# Nanobody variants against a Nitrospirota protein

The target is an organic solvent tolerance-like N-terminal domain-containing protein from Nitrospirota.

Target sequence: MTLFADKMLVYYSEEKGSSNIKRIDAEGNVKLIKGDRVVTSKFATYFAEPEERIIFTGEPKATEGENVVIGTKMIYFMKDDRSIVENSKVLLIERKGEKQQP

Starting nanobody, numbered sequentially along the chain: QVQLQESGGGLVQPGGSLRLSCAASGFTGRIHEMSWVRQAPGEGREWVSRISNDGKKTYYADSVKGRFTIARDNVKNTLYLLMDSLKSDDTAVYYCARLVVDPDKGVMALYWGQGTQVTVSS

The predicted pose of the binder on its target:
Amino acid sequence: MTLFADKMLVYYSEEKGSSNIKRIDAEGNVKLIKGDRVVTSKFATYFAEPEERIIFTGEPKATEGENVVIGTKMIYFMKDDRSIVENSKVLLIERKGEKQQP
Amino acid sequence: QVQLQESGGGLVQPGGSLRLSCAASGFTGRIHEMSWVRQAPGEGREWVSRISNDGKKTYYADSVKGRFTIARDNVKNTLYLLMDSLKSDDTAVYYCARLVVDPDKGVMALYWGQGTQVTVSS
């Protein structure tokens, strides 16, 4: 899985001597690629805690196989490999079972 | 380039112990988070454990808490999973995963190893 963006800002934990990532702000031509799943947006924010996730905003669009999803905000939970779309408009969904292997 | 190599899997009796290792090389990014994930036959992936970059914070799934210990050696660039009190439900392919961030290139990537089989036979 790879995420591309024009700009990334990395924020570290404020704990003593820590170099742990707390958050990553990605901006500009955001593109996530995971197998045949592609998400595009203007912005993405990675959070390490409490649940490792990436939040896509700014015209997020996801494609997976023949399925296309649009919305105002998309959340990808990395540990569970699951997504939530905030549903101001989720109109172009046609889902088949997943066929890709890891 | 970037490589993740798991080892230490095998066949073990219930109640037994195994130590998994994940050697990493070719990583030049500054920021790594490392984790263990497993996949049993016919099931989805299950997160097992995660360790912070400095090795001071460890997190465990409820299913393994108290039985498994994650550790890392940043000098050897190696991740470990010590598995005690193994059960048949722990039978799975175990993968190490590593998050690499290169903000100068605008890239964030999650890498997976090839996996190592753990089989707990009754």

All structures and binding outcomes here are computed predictions, not measurements.

## 1. Ile31Asp

In the binder's CDR1, Ile31 rests against target Val10, Tyr12 and Ile21. The Ile31Asp candidate ranks worse than the start and has no reliable pose. A charged carboxylate probably suits this hydrophobic patch poorly.

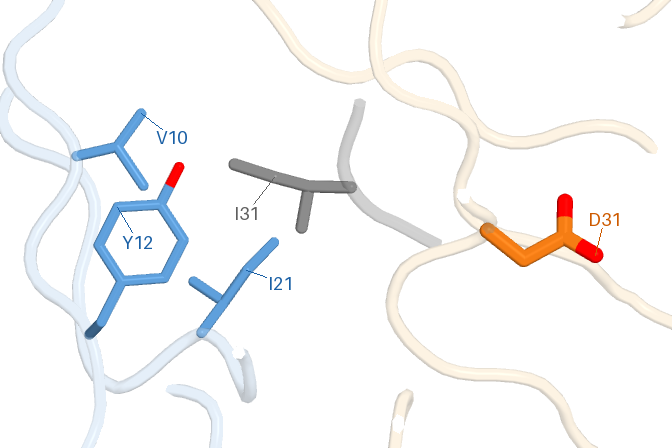
Ile31Asp laid onto the earlier pose, with the old side chain gray, the new one orange, and target Val10, Tyr12 and Ile21 blue. Dashes in these pictures mark polar contacts in a single prediction; a bond that most other predictions lack is treated as absent in the text.

## 2. Leu99Tyr

Leu99Tyr enlarges a CDR3 residue that leans on target Tyr46. The predicted loss is large. No dependable pose emerges, perhaps because the ring is too bulky for leucine's space.

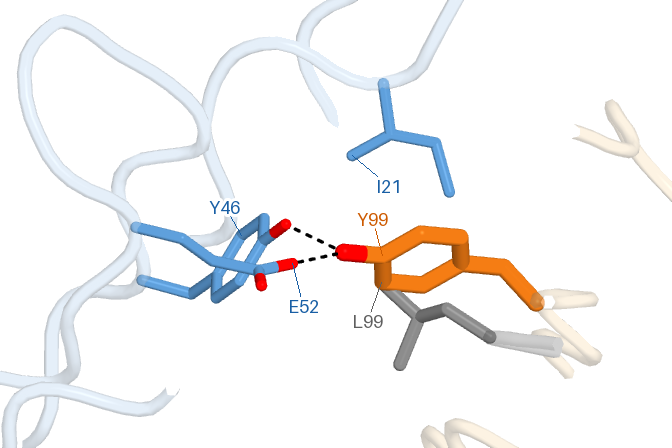
Leu99Tyr with target Ile21, Tyr46 and Glu52.

## 3. Ser52Thr + Asn53Asp + Val107Lys

In CDR2, Ser52 grazes target Asn20, with which Asn53 makes a backbone hydrogen bond; CDR3 Val107 contacts target Phe4. The candidate ranks about level with the start.

Thr52 touches and hydrogen-bonds to target Asn20, Asp53 has no stable contact, and Lys107 lies across target Thr2 and Phe4. Gains and losses may cancel.

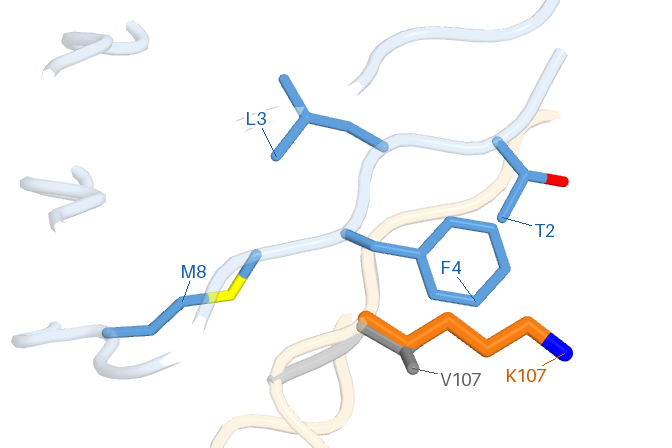
Val107Lys with target Thr2, Leu3, Phe4 and Met8.

## 4. Asp54Asn

Asp54Asn neutralizes a CDR2 residue that skims target Gly17, Ser18 and Asn20. The prediction is essentially unchanged. Asn54 finds no lasting partner, suggesting that the charge matters little here.

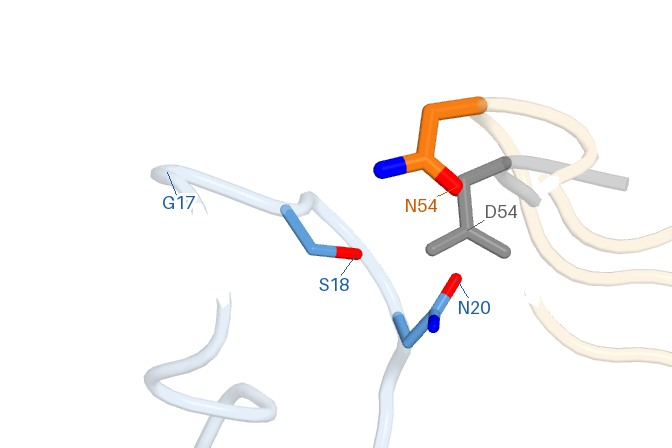
Asp54Asn with target Gly17, Ser18 and Asn20.

## 5. Asn53His + Met108Arg + Ala109Arg

CDR2 Asn53 has a backbone hydrogen bond with target Asn20. In CDR3, Met108 pairs with the backbone of target Leu3 and nestles among Leu3, Ile24, Tyr46 and Ile54, while Ala109 brushes target Met1 and Thr2.

The candidate comes out far behind in the prediction and cannot be placed reliably. Burying a charge at 108 is a plausible cause, though that mutation is not isolated.

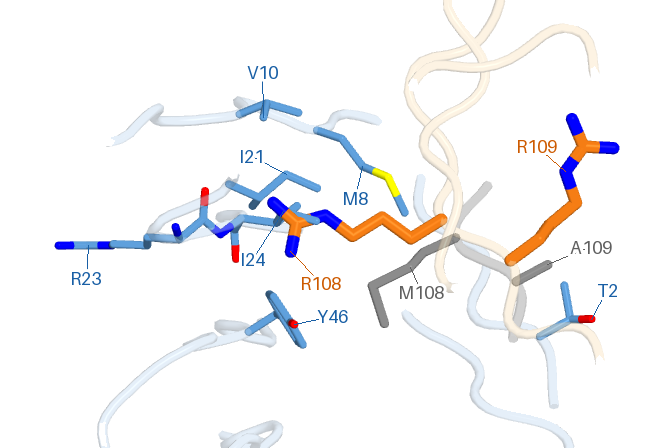
Met108Arg + Ala109Arg laid onto the earlier pose, near target Thr2, Met8, Ile24 and Tyr46.

## 6. Lys105Tyr

Lys105Tyr replaces a CDR3 residue with no consistent target contact. It is expected to hurt. The resulting pose is uncertain, and the contacts do not explain the loss.

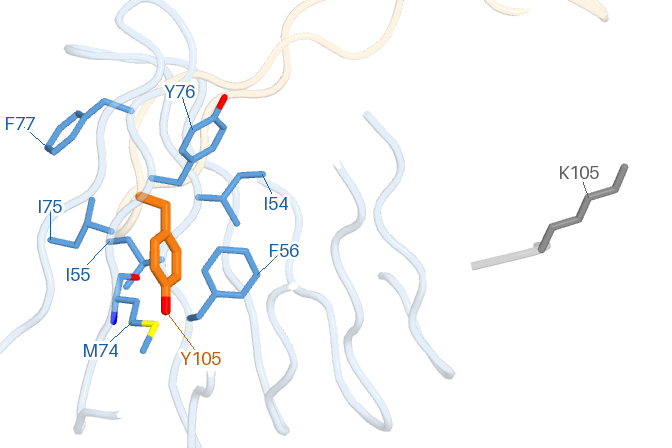
Lys105Tyr laid onto the earlier pose, near target Ile54, Phe56, Met74 and Tyr76.

## 7. Ile31Thr + Val101Ser + Val107Leu

CDR1 Ile31 covers target Val10, Tyr12 and Ile21; in CDR3, Val101 meets target Ile24 and Val107 meets target Phe4. This candidate ranks far worse, with no trustworthy pose. Making two hydrophobic contacts polar at once may be responsible, but the effects cannot be separated.

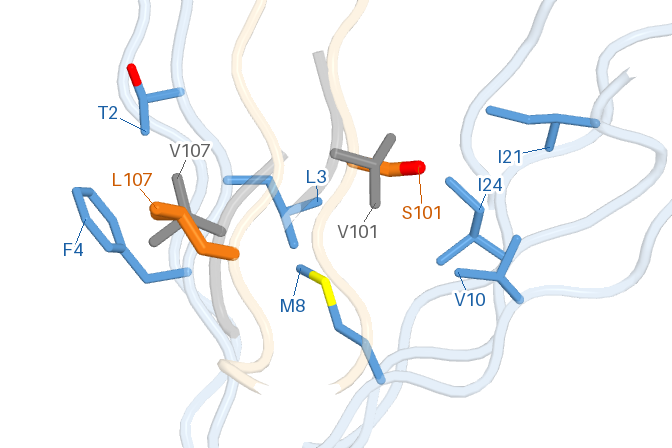
Val101Ser + Val107Leu laid onto the earlier pose, near target Phe4, Val10, Ile21 and Ile24.

## 8. Ile31Thr + Glu33Phe + Ser52Asn

In CDR1, Ile31 contacts target Val10, Tyr12 and Ile21, and Glu33 hydrogen-bonds to target Tyr46 near the like-charged target Glu52. CDR2 Ser52 grazes target Asn20. The candidate comes out ahead in the prediction and becomes the running best.

Phe33 lies against target Ala48 and Glu52, and Asn52 against target Asn20. Thr31 holds no steady contact, and framework Arg45 loses its salt bridge to target Asp81. Relief of charge repulsion and new packing may outweigh those losses, though no single mutation can be credited.

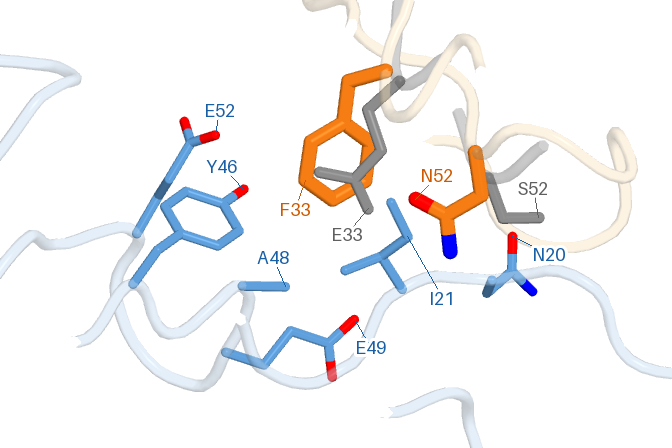
Glu33Phe + Ser52Asn with target Asn20, Tyr46, Ala48 and Glu52.

## 9. Pro103Tyr + Val107Ser + Ala109Arg

In the running best, CDR3 Pro103, Val107 and Ala109 touch target Val10, Phe4 and Thr2, respectively. The candidate is expected to be a much weaker binder, and its placement is unreliable. Losing proline's rigidity and valine's nonpolar surface could unsettle the loop, as could the added arginine.

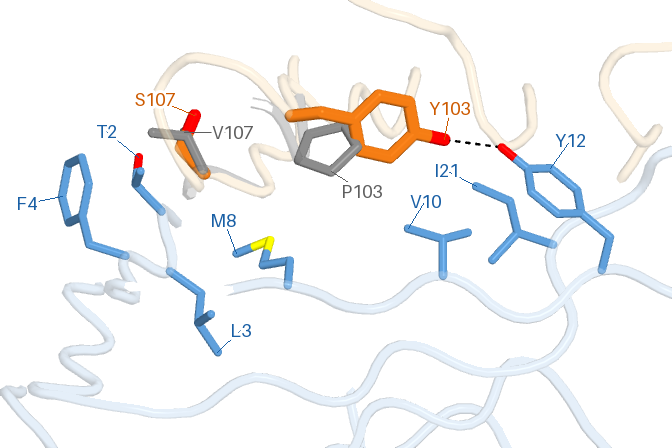
Pro103Tyr + Val107Ser with target Phe4, Met8, Val10 and Tyr12.

## 10. His32Ile + Asn53His + Met108Arg

CDR1 His32 touches target Ile21 and Tyr46, hydrogen-bonding to the latter, and CDR2 Asn53 bonds to target Ser19 and Asn20. CDR3 Met108 pairs with target Leu3 and also contacts target Tyr46 and Ile54.

A large predicted loss follows, without a credible pose. Charge at 108 is again a suspect, but Asn53His accompanies it both times.

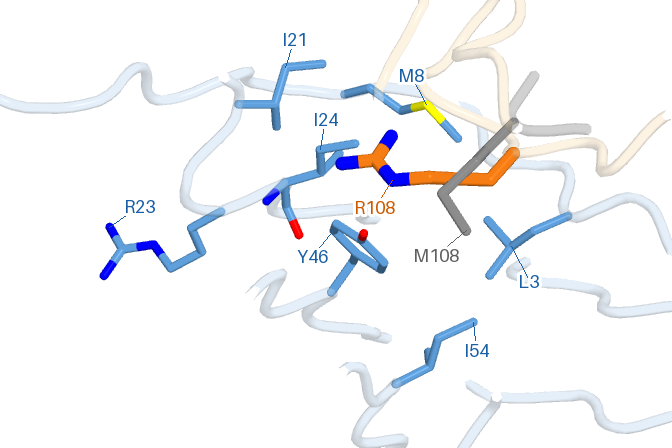
Met108Arg laid onto the earlier pose, near target Leu3, Ile24, Tyr46 and Ile54.

## 11. Asn53Leu

Asn53Leu replaces the CDR2 residue that hydrogen-bonds to target Ser19 and Asn20. The ranking hardly moves. Leu53 only skims both residues, so those bonds seem dispensable.

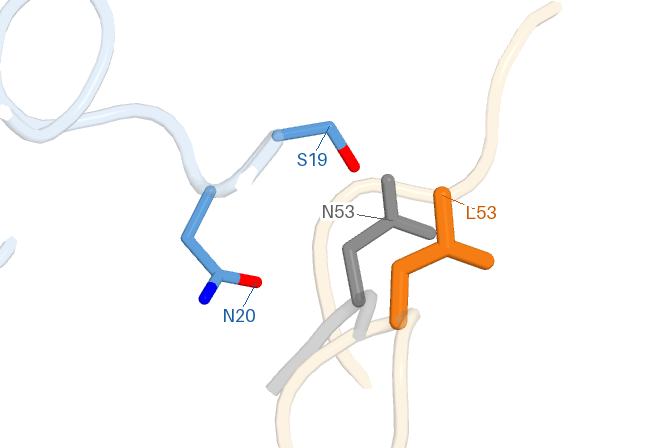
Asn53Leu with target Ser19 and Asn20.

## 12. Tyr59Asp

CDR2 Tyr59 hydrogen-bonds to target Glu49. Tyr59Asp gives a predicted gain and joins the running best.

Asp59 forms a salt bridge with target Lys79, while binder Asn53 and Asp54 lose hydrogen bonds to target Asn20. The complementary charge probably outweighs them.

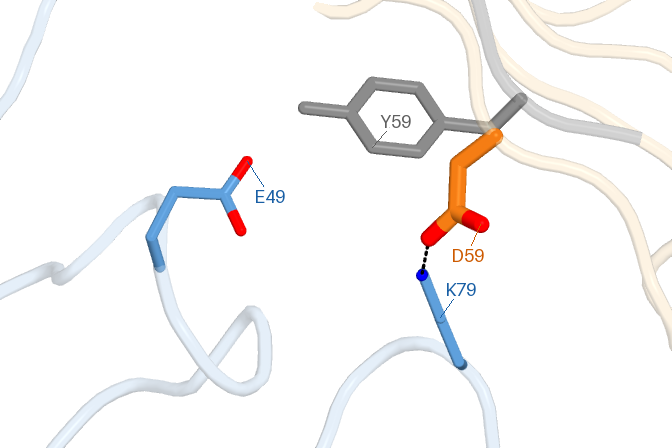
Tyr59Asp with target Glu49 and Lys79.

## 13. Ala109Ile

Ala109Ile enlarges the CDR3 side chain beside target Thr2. It ranks about the same and is not kept. Ile109 retains that contact and binder Asp54 regains a hydrogen bond to target Asn20, apparently to little effect.

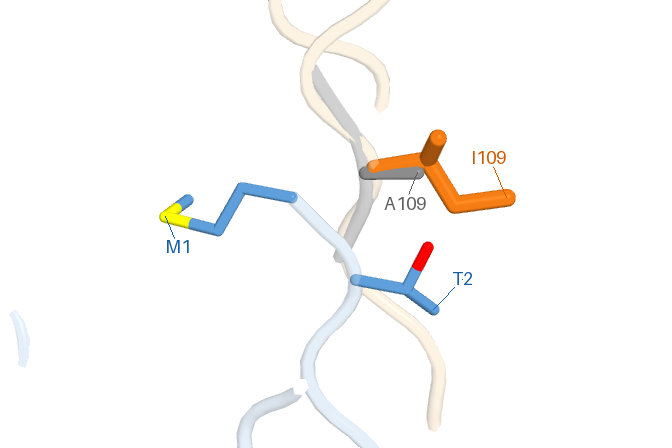
Ala109Ile with target Met1 and Thr2.

## 14. His32Phe + Phe33Leu + Asp59Phe

In CDR1, His32 engages target Ile21 and Tyr46, and Phe33 covers target Ala48; CDR2 Asp59 pairs with target Lys79. The candidate ranks worse than the running best.

Phe32 contacts target Ile21 and Ile24 without bonding to target Tyr46, Leu33 makes only glancing contacts, and Phe59 rests on target Glu49. Among other shifts, binder Arg50 loses its salt bridge to target Glu52. The lost polar pairings may together explain the result.

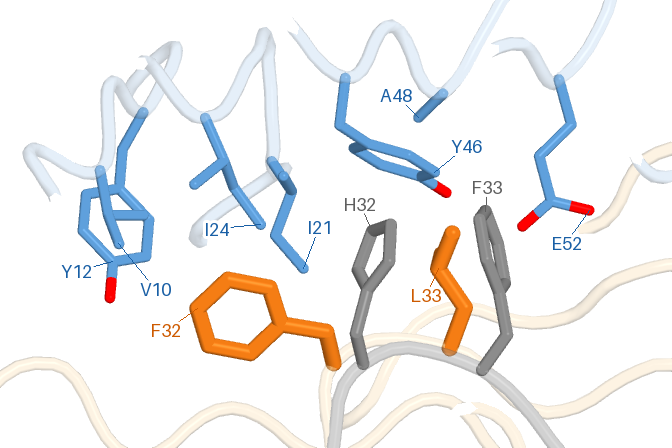
His32Phe + Phe33Leu with target Ile21, Ile24, Tyr46 and Ala48.

## 15. His32Ser

His32Ser shrinks the CDR1 residue that touches target Ile21 and Tyr46 and hydrogen-bonds to the tyrosine. The candidate is expected to be a much stronger binder and becomes the running best.

Ser32 preserves these contacts, and binder Asn53 and Asp54 regain backbone hydrogen bonds with target Asn20. However, Asp54 nears the like-charged target Glu15, Asp59 loses its bridge to target Lys79, and Val101 leaves target Ile21. A smaller polar residue may let the loops settle better, although contacts alone do not explain so large a gain.

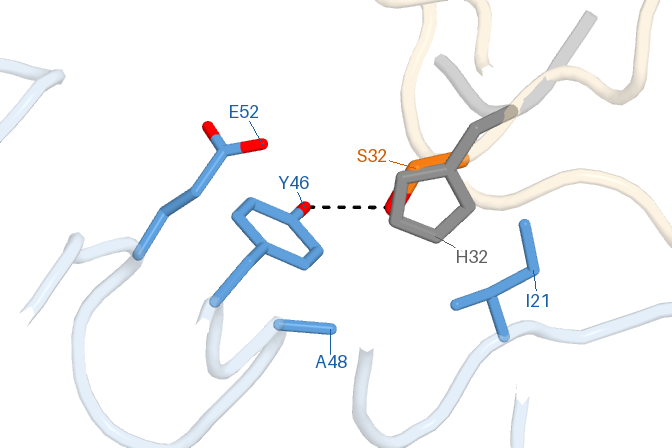
His32Ser with target Ile21, Tyr46, Ala48 and Glu52.

## 16. Leu99Asn

CDR3 Leu99 now sits against target Tyr46 and Met78. Leu99Asn comes out far behind in the prediction.

Asn99 hydrogen-bonds to target Glu52, which loses its salt bridge with binder Arg50, and binder Val101 leaves target Val10. The new bond seems a poor substitute for hydrophobic packing.

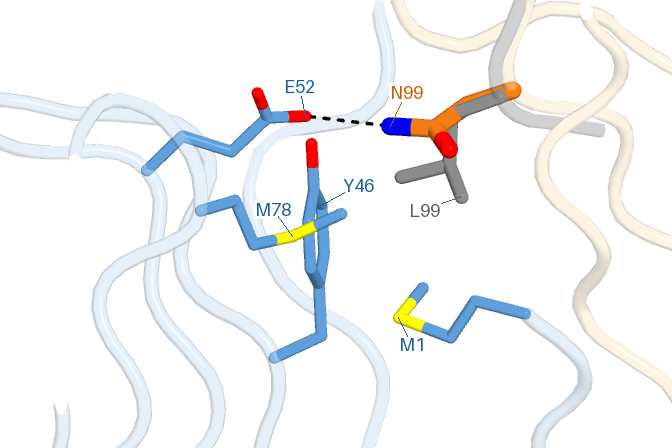
Leu99Asn with target Met1, Tyr46, Glu52 and Met78.

## 17. Ala109Ser

Ala109Ser adds a hydroxyl where CDR3 touches target Thr2. The predicted effect is neutral, so the running best stands. Ser109 hydrogen-bonds to that threonine, probably an even trade for alanine's contact.

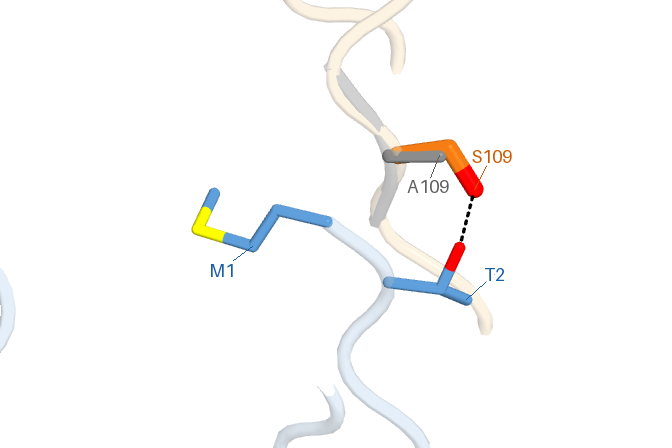
Ala109Ser with target Met1 and Thr2.

## The best design and what the predictions favor

Candidate 15 is best overall, carrying Ile31Thr + His32Ser + Glu33Phe + Ser52Asn + Tyr59Asp. It ranks far better than the start, and its interface is predicted with confidence.

Final sequence: QVQLQESGGGLVQPGGSLRLSCAASGFTGRTSFMSWVRQAPGEGREWVSRINNDGKKTDYADSVKGRFTIARDNVKNTLYLLMDSLKSDDTAVYYCARLVVDPDKGVMALYWGQGTQVTVSS

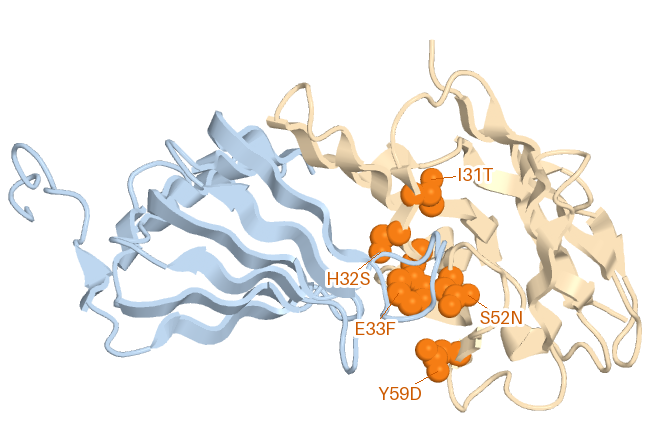
The final complex, with the target pale blue, the binder pale orange and side chains that differ from the start as orange spheres.

The predictions favor a CDR3 that runs along the target's N-terminal strand, with Gly106, Met108 and Leu110 pairing backbones with target Ala5, Leu3 and Met1. Nonpolar side chains at binder positions 99, 101, 103 and 108 cover the adjoining hydrophobic surface. The evidence is clearest for Leu99, where both a larger aromatic and a polar replacement rank far worse.

In CDR1, they favor a small hydrogen-bonding residue at 32, facing target Tyr46. Phe33 near target Ala48 is supported only in combination with other mutations. In CDR2, aspartate is preferred to tyrosine at 59, although its salt bridge does not persist. Binder positions 53, 54 and 109 tolerate the single mutations tried.

Aspartate at binder position 31 and tyrosine at 105 are expected to hurt. The predictions also disfavor the combinations that put arginine at 108 or replace several of CDR3's nonpolar contacts at once.